# Design review of a minibinder against a VF_A0006 family protein

The target was a VF_A0006 family four-cysteine protein from Burkholderiaceae, possibly a single domain of it.

Target sequence: MQPALADGGASYDDCMLLGLRDARNAVASDYIQRSCYALYRNSAMLLPRERAYYECILQNMPGAREQFAIMRINQICSRRGQL

Starting binder sequence: SLSRKEILKKIAKLAMEAFRNGGSDDDKEFQAAMQSVADKMDPETADALIDMLEEVAKAKSEKSARRRFMSFALSNGFSRSEAEYYFNEAKKEQ

Folding the sequences together gives this model.
């Protein structure tokens, strides 16, 4: 039997709906998708710093509108994810 | 690992791409290329790289874009002649 997806499936969908509500940029949307996946469908082996990175992305990337803001948000979140 | 010359070459290509494609159709590739270079830098230099690329993307002329790229390169210890060379090389690419 494959690992159950029950805890991750609905939470992943909710994460995606919330994060993409104000989608304005495809690159930002890709960051949000990857973060939702990591936290809710691939969470079993996340290190604390990896979780911190993805949570930072989900808090700050929604609604980002242009590529340089996205780059700055990613750089800041990458620093937060380092111990 | 990349030499400083190869890093400078990549930065010049990023700068020319930012100047030409301020509203580019394929931002994923540009983002990945920038991240690849930034990962080899300390945080302060990576922030300065992003600052330079944003200013270049807003530049109204190639002369202004070149000036902003050159300022970044010289501030980070690259030689003027190498920086000029790689900016001109990036300009030749379509």
């Amino acid at each position: 039997m494959q690992p159950a997806l029950a805890d991750g499936g609905a939470s992943y969908d909710d994460c995606m709906l919330l994060g993409l509500r104000d989608a304005r940029n495809a690159v930002a949307s890709d960051y949000i998708q990857r973060s939702c996946y990591a936290l809710y469908r691939n969470s079993a082996m996340l290190l604390p710093r990896e979780r911190a990175y993805y949570e930072c992305i989900l808090q700050n990337m929604p609604g980002a509108r242009e590529q340089f803001a996205i780059m700055r948000i990613n750089q800041i979140c990458s620093r937060r994810g380092q111990l | 690992s990349l030499s400083r010359k190869e890093i400078l070459k990549k930065i010049a290509k990023l700068a020319m791409e930012a100047f030409r494609n301020g509203g580019s159709d394929d931002d994923k590739e540009f983002q990945a290329a920038m991240q690849s270079v930034a990962d080899k830098m300390d945080p302060e230099t990576a922030d300065a790289l992003i600052d330079m690329l944003e200013e270049v993307a807003k530049a109204k002329s190639e002369k202004s874009a070149r000036r902003r790229f050159m300022s970044f390169a010289l501030s980070n210890g690259f030689s003027r002649s190498e920086a000029e060379y790689y900016f001109n090389e990036a300009k030749k690419e379509q």

All structures and changes in binding described here were predicted by computer, not measured in the lab.

Variant 1. Changing the binder's phenylalanine 30 to isoleucine, proline 43 to glutamate and isoleucine 50 to leucine gave a seemingly weaker binder in the model. Phe30, in helix 2, had packed against target Gln67, Phe68 and Met71, whereas the smaller isoleucine only grazed Gln67 and Met71. Glu43 and Leu50 kept their predecessors' contacts, so the missing ring was the likeliest cause. The starting design remained the parent sequence.

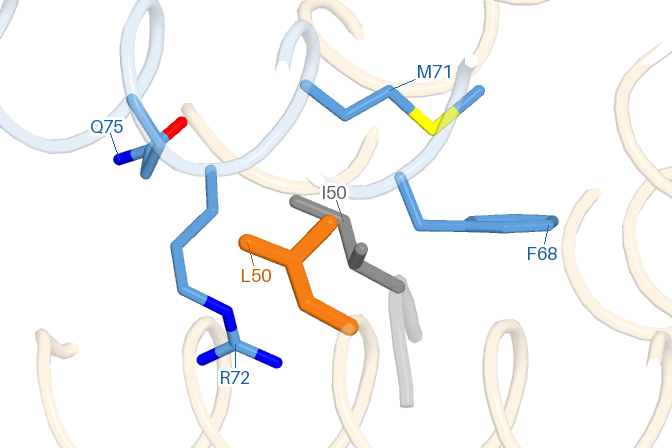
Isoleucine 50 to leucine beside target Met71, Arg72 and Gln75, with the old side chain gray, the new one orange and target residues blue. Each close-up shows one of several predicted models, with close polar atoms joined by dashes; the text follows the consensus of the predictions, so the two can differ.

Variant 2. Glutamine 31 to methionine, glutamine 35 to asparagine and glutamate 54 to tyrosine were expected to worsen binding. Met31 added packing against target Gln67 and Ile70, and Asn35 added a hydrogen bond to target Tyr31. Tyr54, in helix 3, still lay against target Phe68 but gave up the salt bridge to Arg72. The added contacts brought no net benefit, and the edits were dropped.

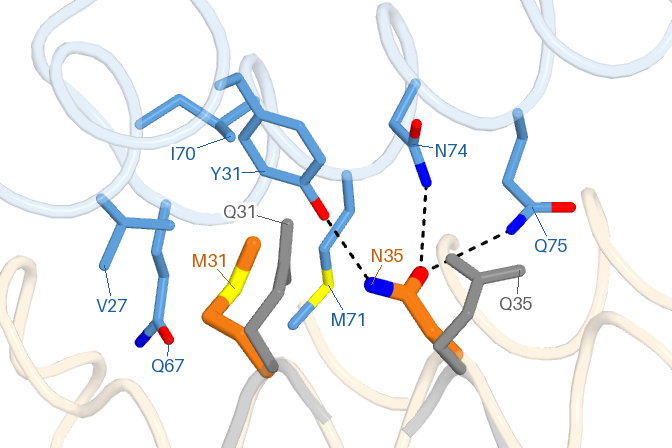
Glutamine 31 to methionine and glutamine 35 to asparagine, with target Val27, Tyr31, Met71 and Asn74.

Variant 3. With aspartate 27 to alanine, glutamine 35 to tyrosine, aspartate 47 to glutamate and glutamate 54 to leucine, predicted binding fell sharply. The binder could not be placed reliably, leaving the new contacts unknown. The edits had put at risk Gln35's hydrogen bonds to target Asn74 and Gln75, and the salt bridges from Asp47 and Glu54 to target Arg79 and Arg72.

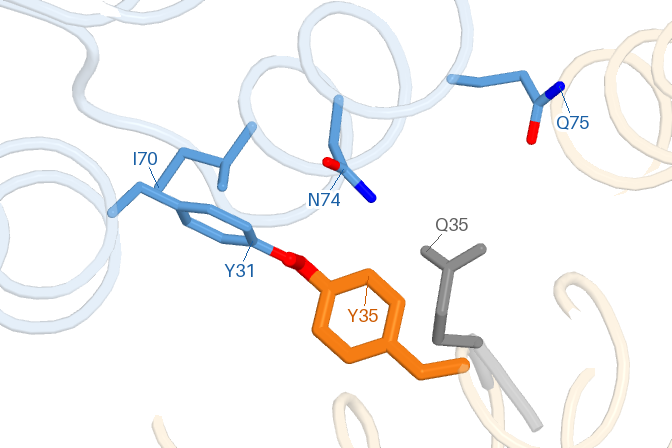
Glutamine 35 to tyrosine, with target Tyr31, Asn74 and Gln75.

Variant 4. Asparagine 21 to glycine, phenylalanine 30 to methionine and glutamate 54 to isoleucine greatly weakened predicted affinity. No dependable complex emerged. Asn21 had made no steady contact, but Phe30 and Glu54 had both rested on target Phe68. Replacing both may have undermined that packing, and glycine may also have destabilized helix 1.

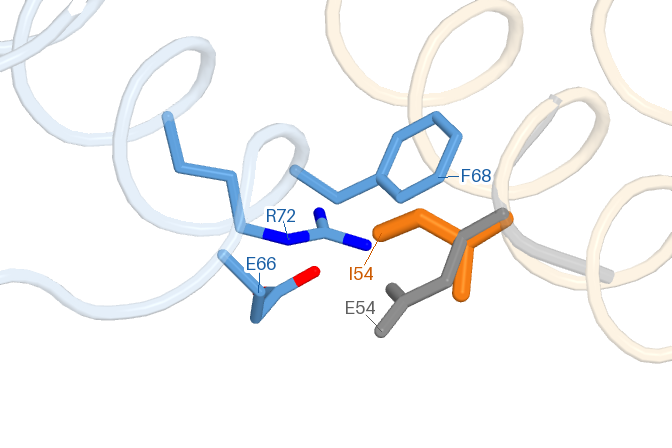
Glutamate 54 to isoleucine, overlaid on the parent's pose, with target Glu66, Phe68 and Arg72.

Variant 5. According to the model, aspartate 27 to isoleucine, phenylalanine 30 to leucine, glutamine 31 to isoleucine and aspartate 47 to tyrosine greatly decreased binding. The binder's position was again uncertain. Tyrosine could not replace Asp47's charge pairing with target Arg79, and both Phe30 and Gln31 had packed on target Met71, so there were several possible causes.

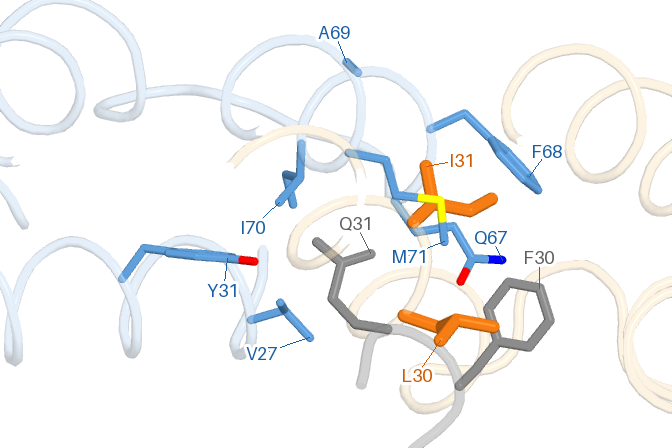
Phenylalanine 30 to leucine and glutamine 31 to isoleucine, overlaid on the parent's pose, with target Val27, Gln67, Phe68 and Met71.

Variant 6. The binder was altered by phenylalanine 30 to arginine, proline 43 to alanine and alanine 57 to proline, and its predicted grip loosened. Arg30 only brushed target Gln67, and Pro57, a poor fit for a helix, lost alanine's contact with Phe68. Ala43 still packed on target Arg79. New contacts with target Ala26 apparently did not offset the lost packing on Phe68 and Met71.

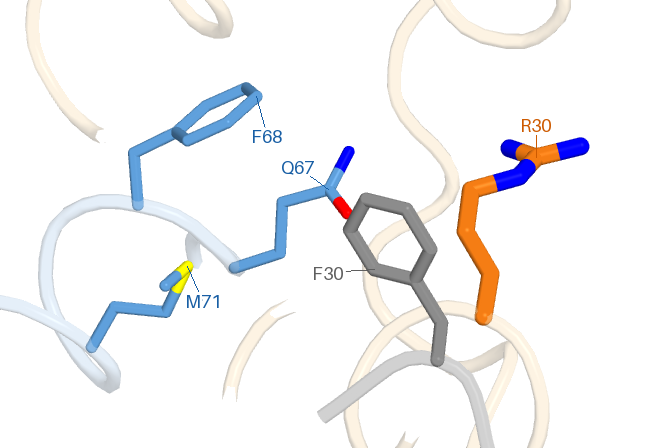
Phenylalanine 30 to arginine, with target Gln67, Phe68 and Met71.

Variant 7. Modelled with lysine 28 to serine, phenylalanine 30 to leucine, isoleucine 50 to leucine and arginine 80 to lysine, the binder appeared weaker. Leu30 made no steady contact, Leu50 lost target Arg72, and the unedited Gln35 lost its hydrogen bond to target Asn74. Position 28 was marginal and position 80 made no steady contact, so thinner central packing seemed the best explanation.

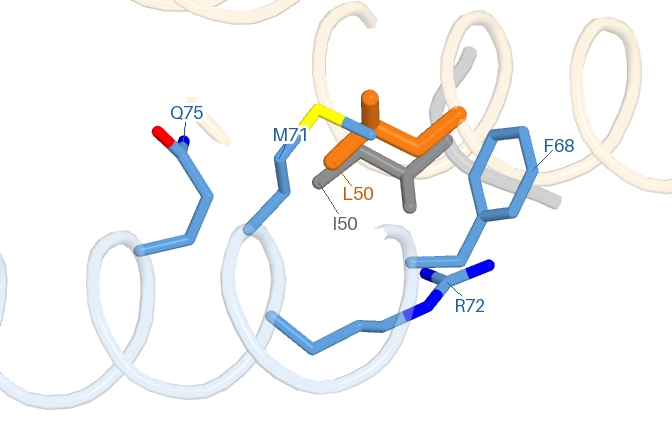
Isoleucine 50 to leucine, with target Phe68, Met71, Arg72 and Gln75.

Variant 8. Glycine 23 to proline and aspartate 25 to asparagine were predicted to improve binding. Neither loop position had touched the target steadily. Now Pro23 lightly met target Glu66, Gln67 and Phe68, and Asn25 brushed Gln67. Hydrogen bonds appeared from the binder's Gly22 backbone to target Gln67, and from its Asp26 to the target's Ala26 backbone. Proline may have stiffened the loop, while asparagine removed a charge. Both edits entered the parent sequence.

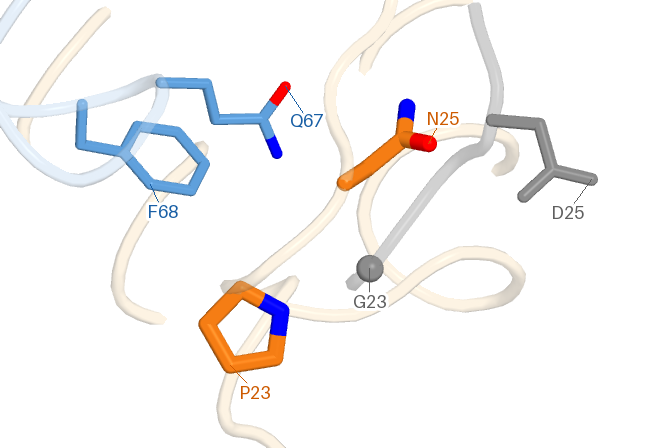
Glycine 23 to proline and aspartate 25 to asparagine, with target Gln67 and Phe68 and the old binder overlaid on the new pose.

Variant 9. After aspartate 26 to glutamate, aspartate 27 to glutamate, glutamine 31 to leucine and proline 43 to phenylalanine, predicted binding went down. The longer Glu26 lost the hydrogen bond to target Ala26, and Glu27 lost a faint contact with Val27. Leu31 and the unedited Phe30 both came away from target Met71, while Phe43 kept the packing on Arg79. The parent sequence stood.

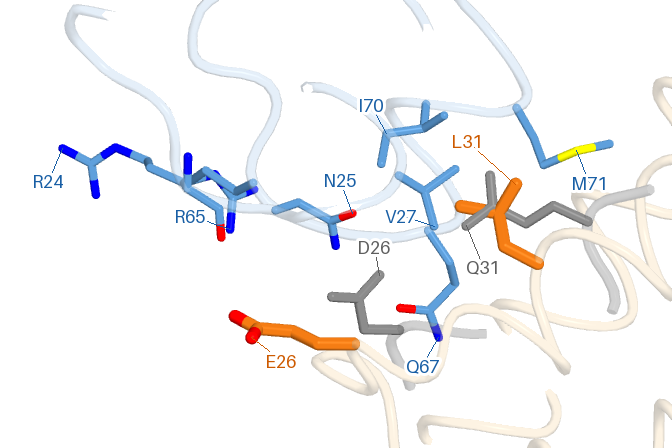
Glutamine 31 to leucine and aspartate 26 to glutamate, with target Asn25, Val27, Gln67 and Met71.

Variant 10. Asparagine 25 to arginine, methionine 34 to glycine, alanine 38 to glycine and aspartate 47 to glutamine weakened predicted affinity. The binder shifted on the target. Gly34 retained little of methionine's packing on target Met71, Gly38 lost a light touch on Gln75, and neutral Gln47 lost the salt bridge to Arg79. Arg25 still just grazed target Gln67. Two glycines may also have softened helix 2.

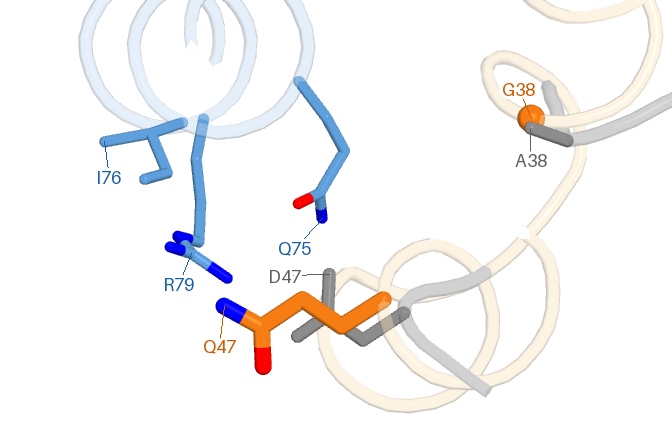
Aspartate 47 to glutamine and alanine 38 to glycine, with target Gln75, Ile76 and Arg79.

Variant 11. In the model, aspartate 26 to glutamate and lysine 28 to arginine left binding about the same. Arg28 preserved lysine's salt bridge to target Asp30. Glu26 traded the hydrogen bond to target Ala26 for packing on Asn25, suggesting that this bond was dispensable and had not alone explained variant 9. Neither edit was kept.

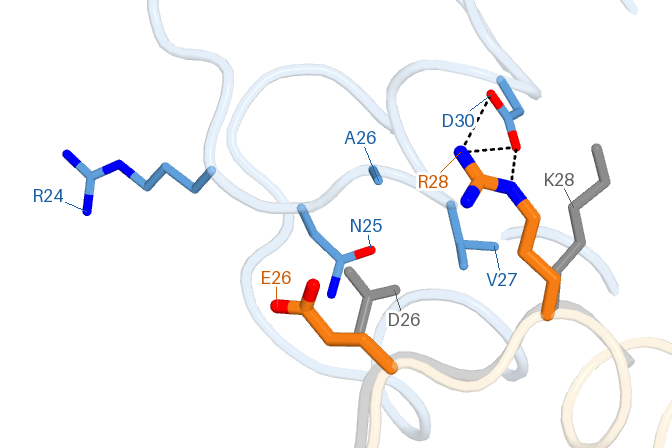
Aspartate 26 to glutamate and lysine 28 to arginine, with target Asn25, Ala26 and Asp30.

Variant 12. The binder received alanine 38 to valine, isoleucine 50 to alanine and glutamate 54 to aspartate, and its predicted hold became far looser. No trustworthy arrangement was found. Ile50 had packed against target Met71, Arg72 and Gln75, so alanine plausibly left a central gap. The shorter Asp54 and the branched Val38, near target Gln75, could also have contributed.

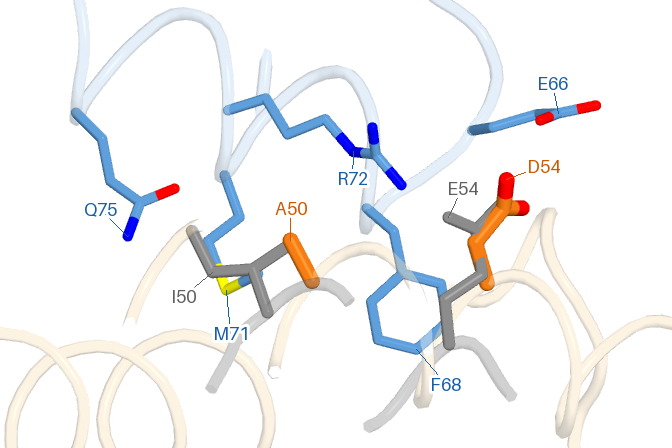
Isoleucine 50 to alanine and glutamate 54 to aspartate, with target Phe68, Met71, Arg72 and Gln75.

Variant 13. Serine 24 to aspartate, lysine 28 to phenylalanine and glutamine 31 to histidine produced a seemingly stronger binder in the model. Phe28 exchanged the salt bridge to target Asp30 for packing across Ala26, Val27 and Asp30. His31 kept target Val27 and Met71, and both packed against and hydrogen-bonded to Tyr31. Asp24 touched only lightly, while the binder's Met34 and Ile50 gained target Phe68. The two new rings probably covered this patch better. This became the parent sequence.

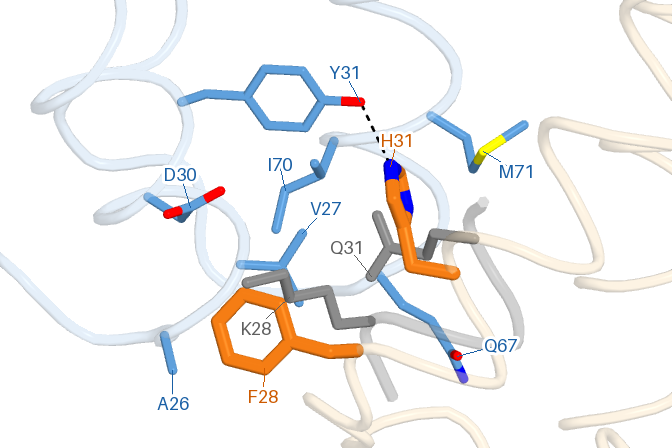
Glutamine 31 to histidine and lysine 28 to phenylalanine, with target Ala26, Val27, Asp30 and Tyr31.

Variant 14. Aspartate 26 to serine, phenylalanine 30 to asparagine, glutamine 35 to lysine and arginine 66 to lysine were expected to strengthen binding. Phe30 had by then packed only on target Gln67, and Asn30 hydrogen-bonded to it instead. Binder Pro23 gained packing on target Phe68 and a backbone-to-backbone bond with Gln67, perhaps taking over the ring's earlier role. Lys35 gave up the hydrogen bonds to target Asn74 and Gln75, Ser26 stayed peripheral, and Lys66 made no steady contact. All four edits were carried forward.

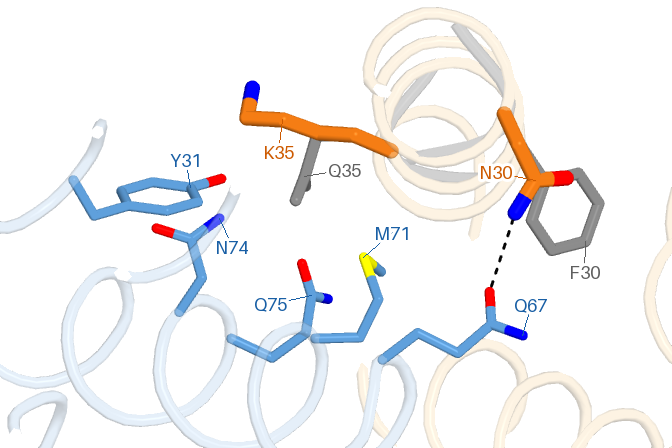
Glutamine 35 to lysine and phenylalanine 30 to asparagine, with target Gln67, Met71, Asn74 and Gln75.

Variant 15. With alanine 18 to valine, serine 26 to tyrosine, aspartate 39 to glycine and leucine 53 to alanine, predicted binding dropped steeply. The model settled on no clear complex. Leu53 had packed on target Phe68, which alanine would struggle to reach. The other three positions had made only light contacts, although valine and tyrosine might have crowded them.

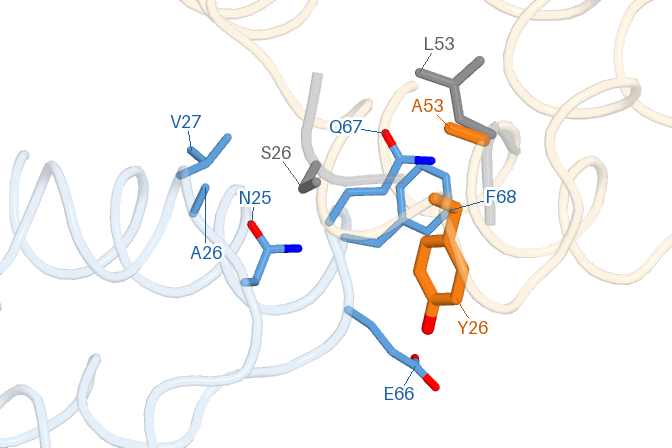
Serine 26 to tyrosine and leucine 53 to alanine, overlaid on the parent's pose, with target Asn25, Ala26, Val27 and Phe68.

Variant 16. Serine 26 to methionine, phenylalanine 28 to tryptophan and proline 43 to glutamine severely reduced predicted affinity. The binder lacked a reliable placement. Ser26 and Phe28 had both sat by target Ala26 and Val27, and enlarging them together may have overfilled that space. Pro43 had only skimmed target Arg79.

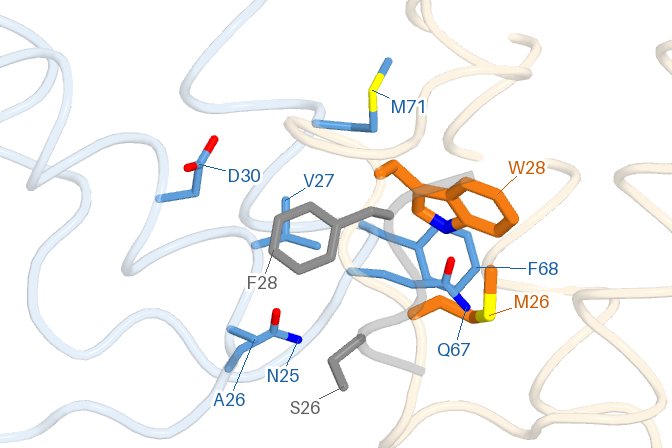
Phenylalanine 28 to tryptophan and serine 26 to methionine, overlaid on the parent's pose, with target Ala26, Val27 and Asp30.

Variant 17. The model indicated that asparagine 25 to methionine, phenylalanine 28 to methionine, alanine 38 to isoleucine and leucine 53 to lysine greatly decreased binding. New contacts could not be determined. The edits removed the ring lying on target Ala26 and Val27, added bulk near Met71 and put a charge where leucine had met Phe68. They may also have disturbed the hydrogen bond from binder residue 25's backbone to target Asn25.

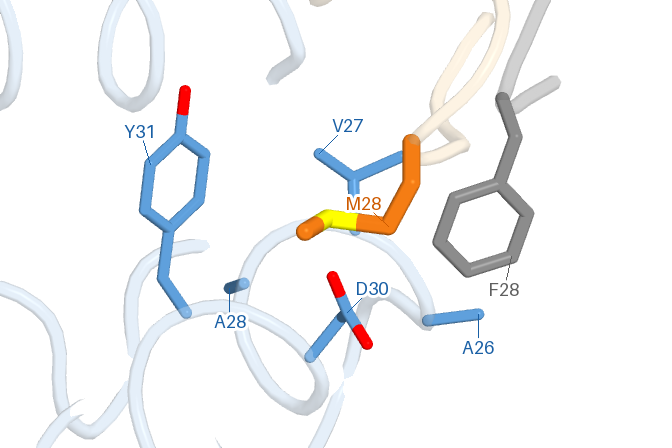
Phenylalanine 28 to methionine, overlaid on the parent's pose, with target Ala26, Val27 and Asp30.

Variant 18. The binder was altered by arginine 20 to leucine, glutamate 54 to serine and glutamate 93 to leucine, and its predicted grip stayed about the same. Positions 20 and 93 made no steady contact. Ser54 still packed on target Phe68, losing both the salt bridge to Arg72 and the like-charge approach to Glu66. Those effects may have cancelled, so the lost bridge alone need not explain earlier setbacks involving position 54. The edits were not kept.

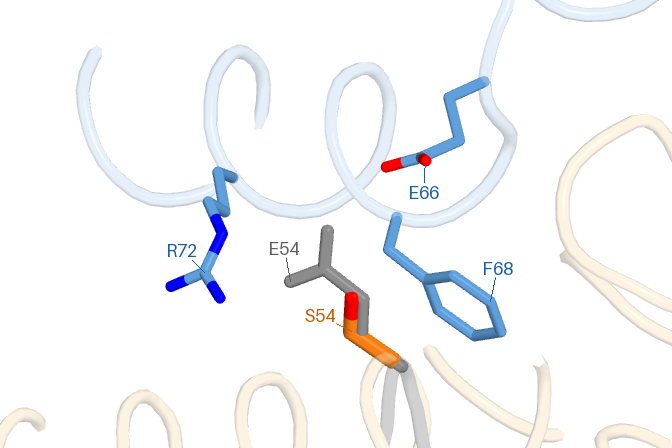
Glutamate 54 to serine, with target Glu66, Phe68 and Arg72.

The best design was variant 14, which included the edits of variants 8 and 13. It had a confidently modelled interface and was predicted to bind far better than the start.

Final binder sequence: SLSRKEILKKIAKLAMEAFRNGPDNSDFENHAAMKSVADKMDPETADALIDMLEEVAKAKSEKSAKRRFMSFALSNGFSRSEAEYYFNEAKKEQ

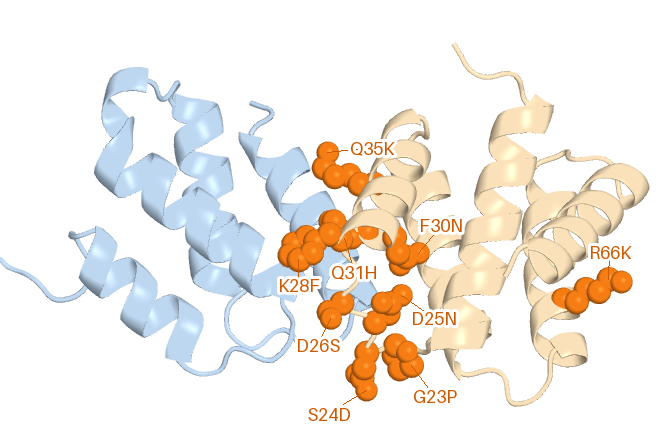
The final complex, with the target pale blue, the binder pale orange and side chains that differ from the start as orange spheres.

The predictions favored hydrophobic cover for target Phe68 and Met71, supplied by binder Met34, Ile50, Leu53 and Ala57. Beside this core, they favored acidic Asp47 and Asp51 facing target Arg79 and Arg72. Position 54 accepted glutamate or, in the final background, serine. Around target Gln67 they favored a Gly22–Pro23 loop offering backbone hydrogen bonds, with neutral Asn25 nearby and polar Asn30. For the target's Ala26, Val27, Asp30 and Tyr31 patch, they favored the rings of Phe28 and His31.

The predictions disfavored variants that shrank binder positions 34, 50 or 53, put glycine or proline into the contacting helices, replaced Asp47, or placed large hydrophobic side chains at 26 or 38. Replacing Phe30 accompanied a predicted gain only after the loop had engaged the target. Because every variant combined edits, these preferences are inferences about groups of changes, not proven effects of single residues.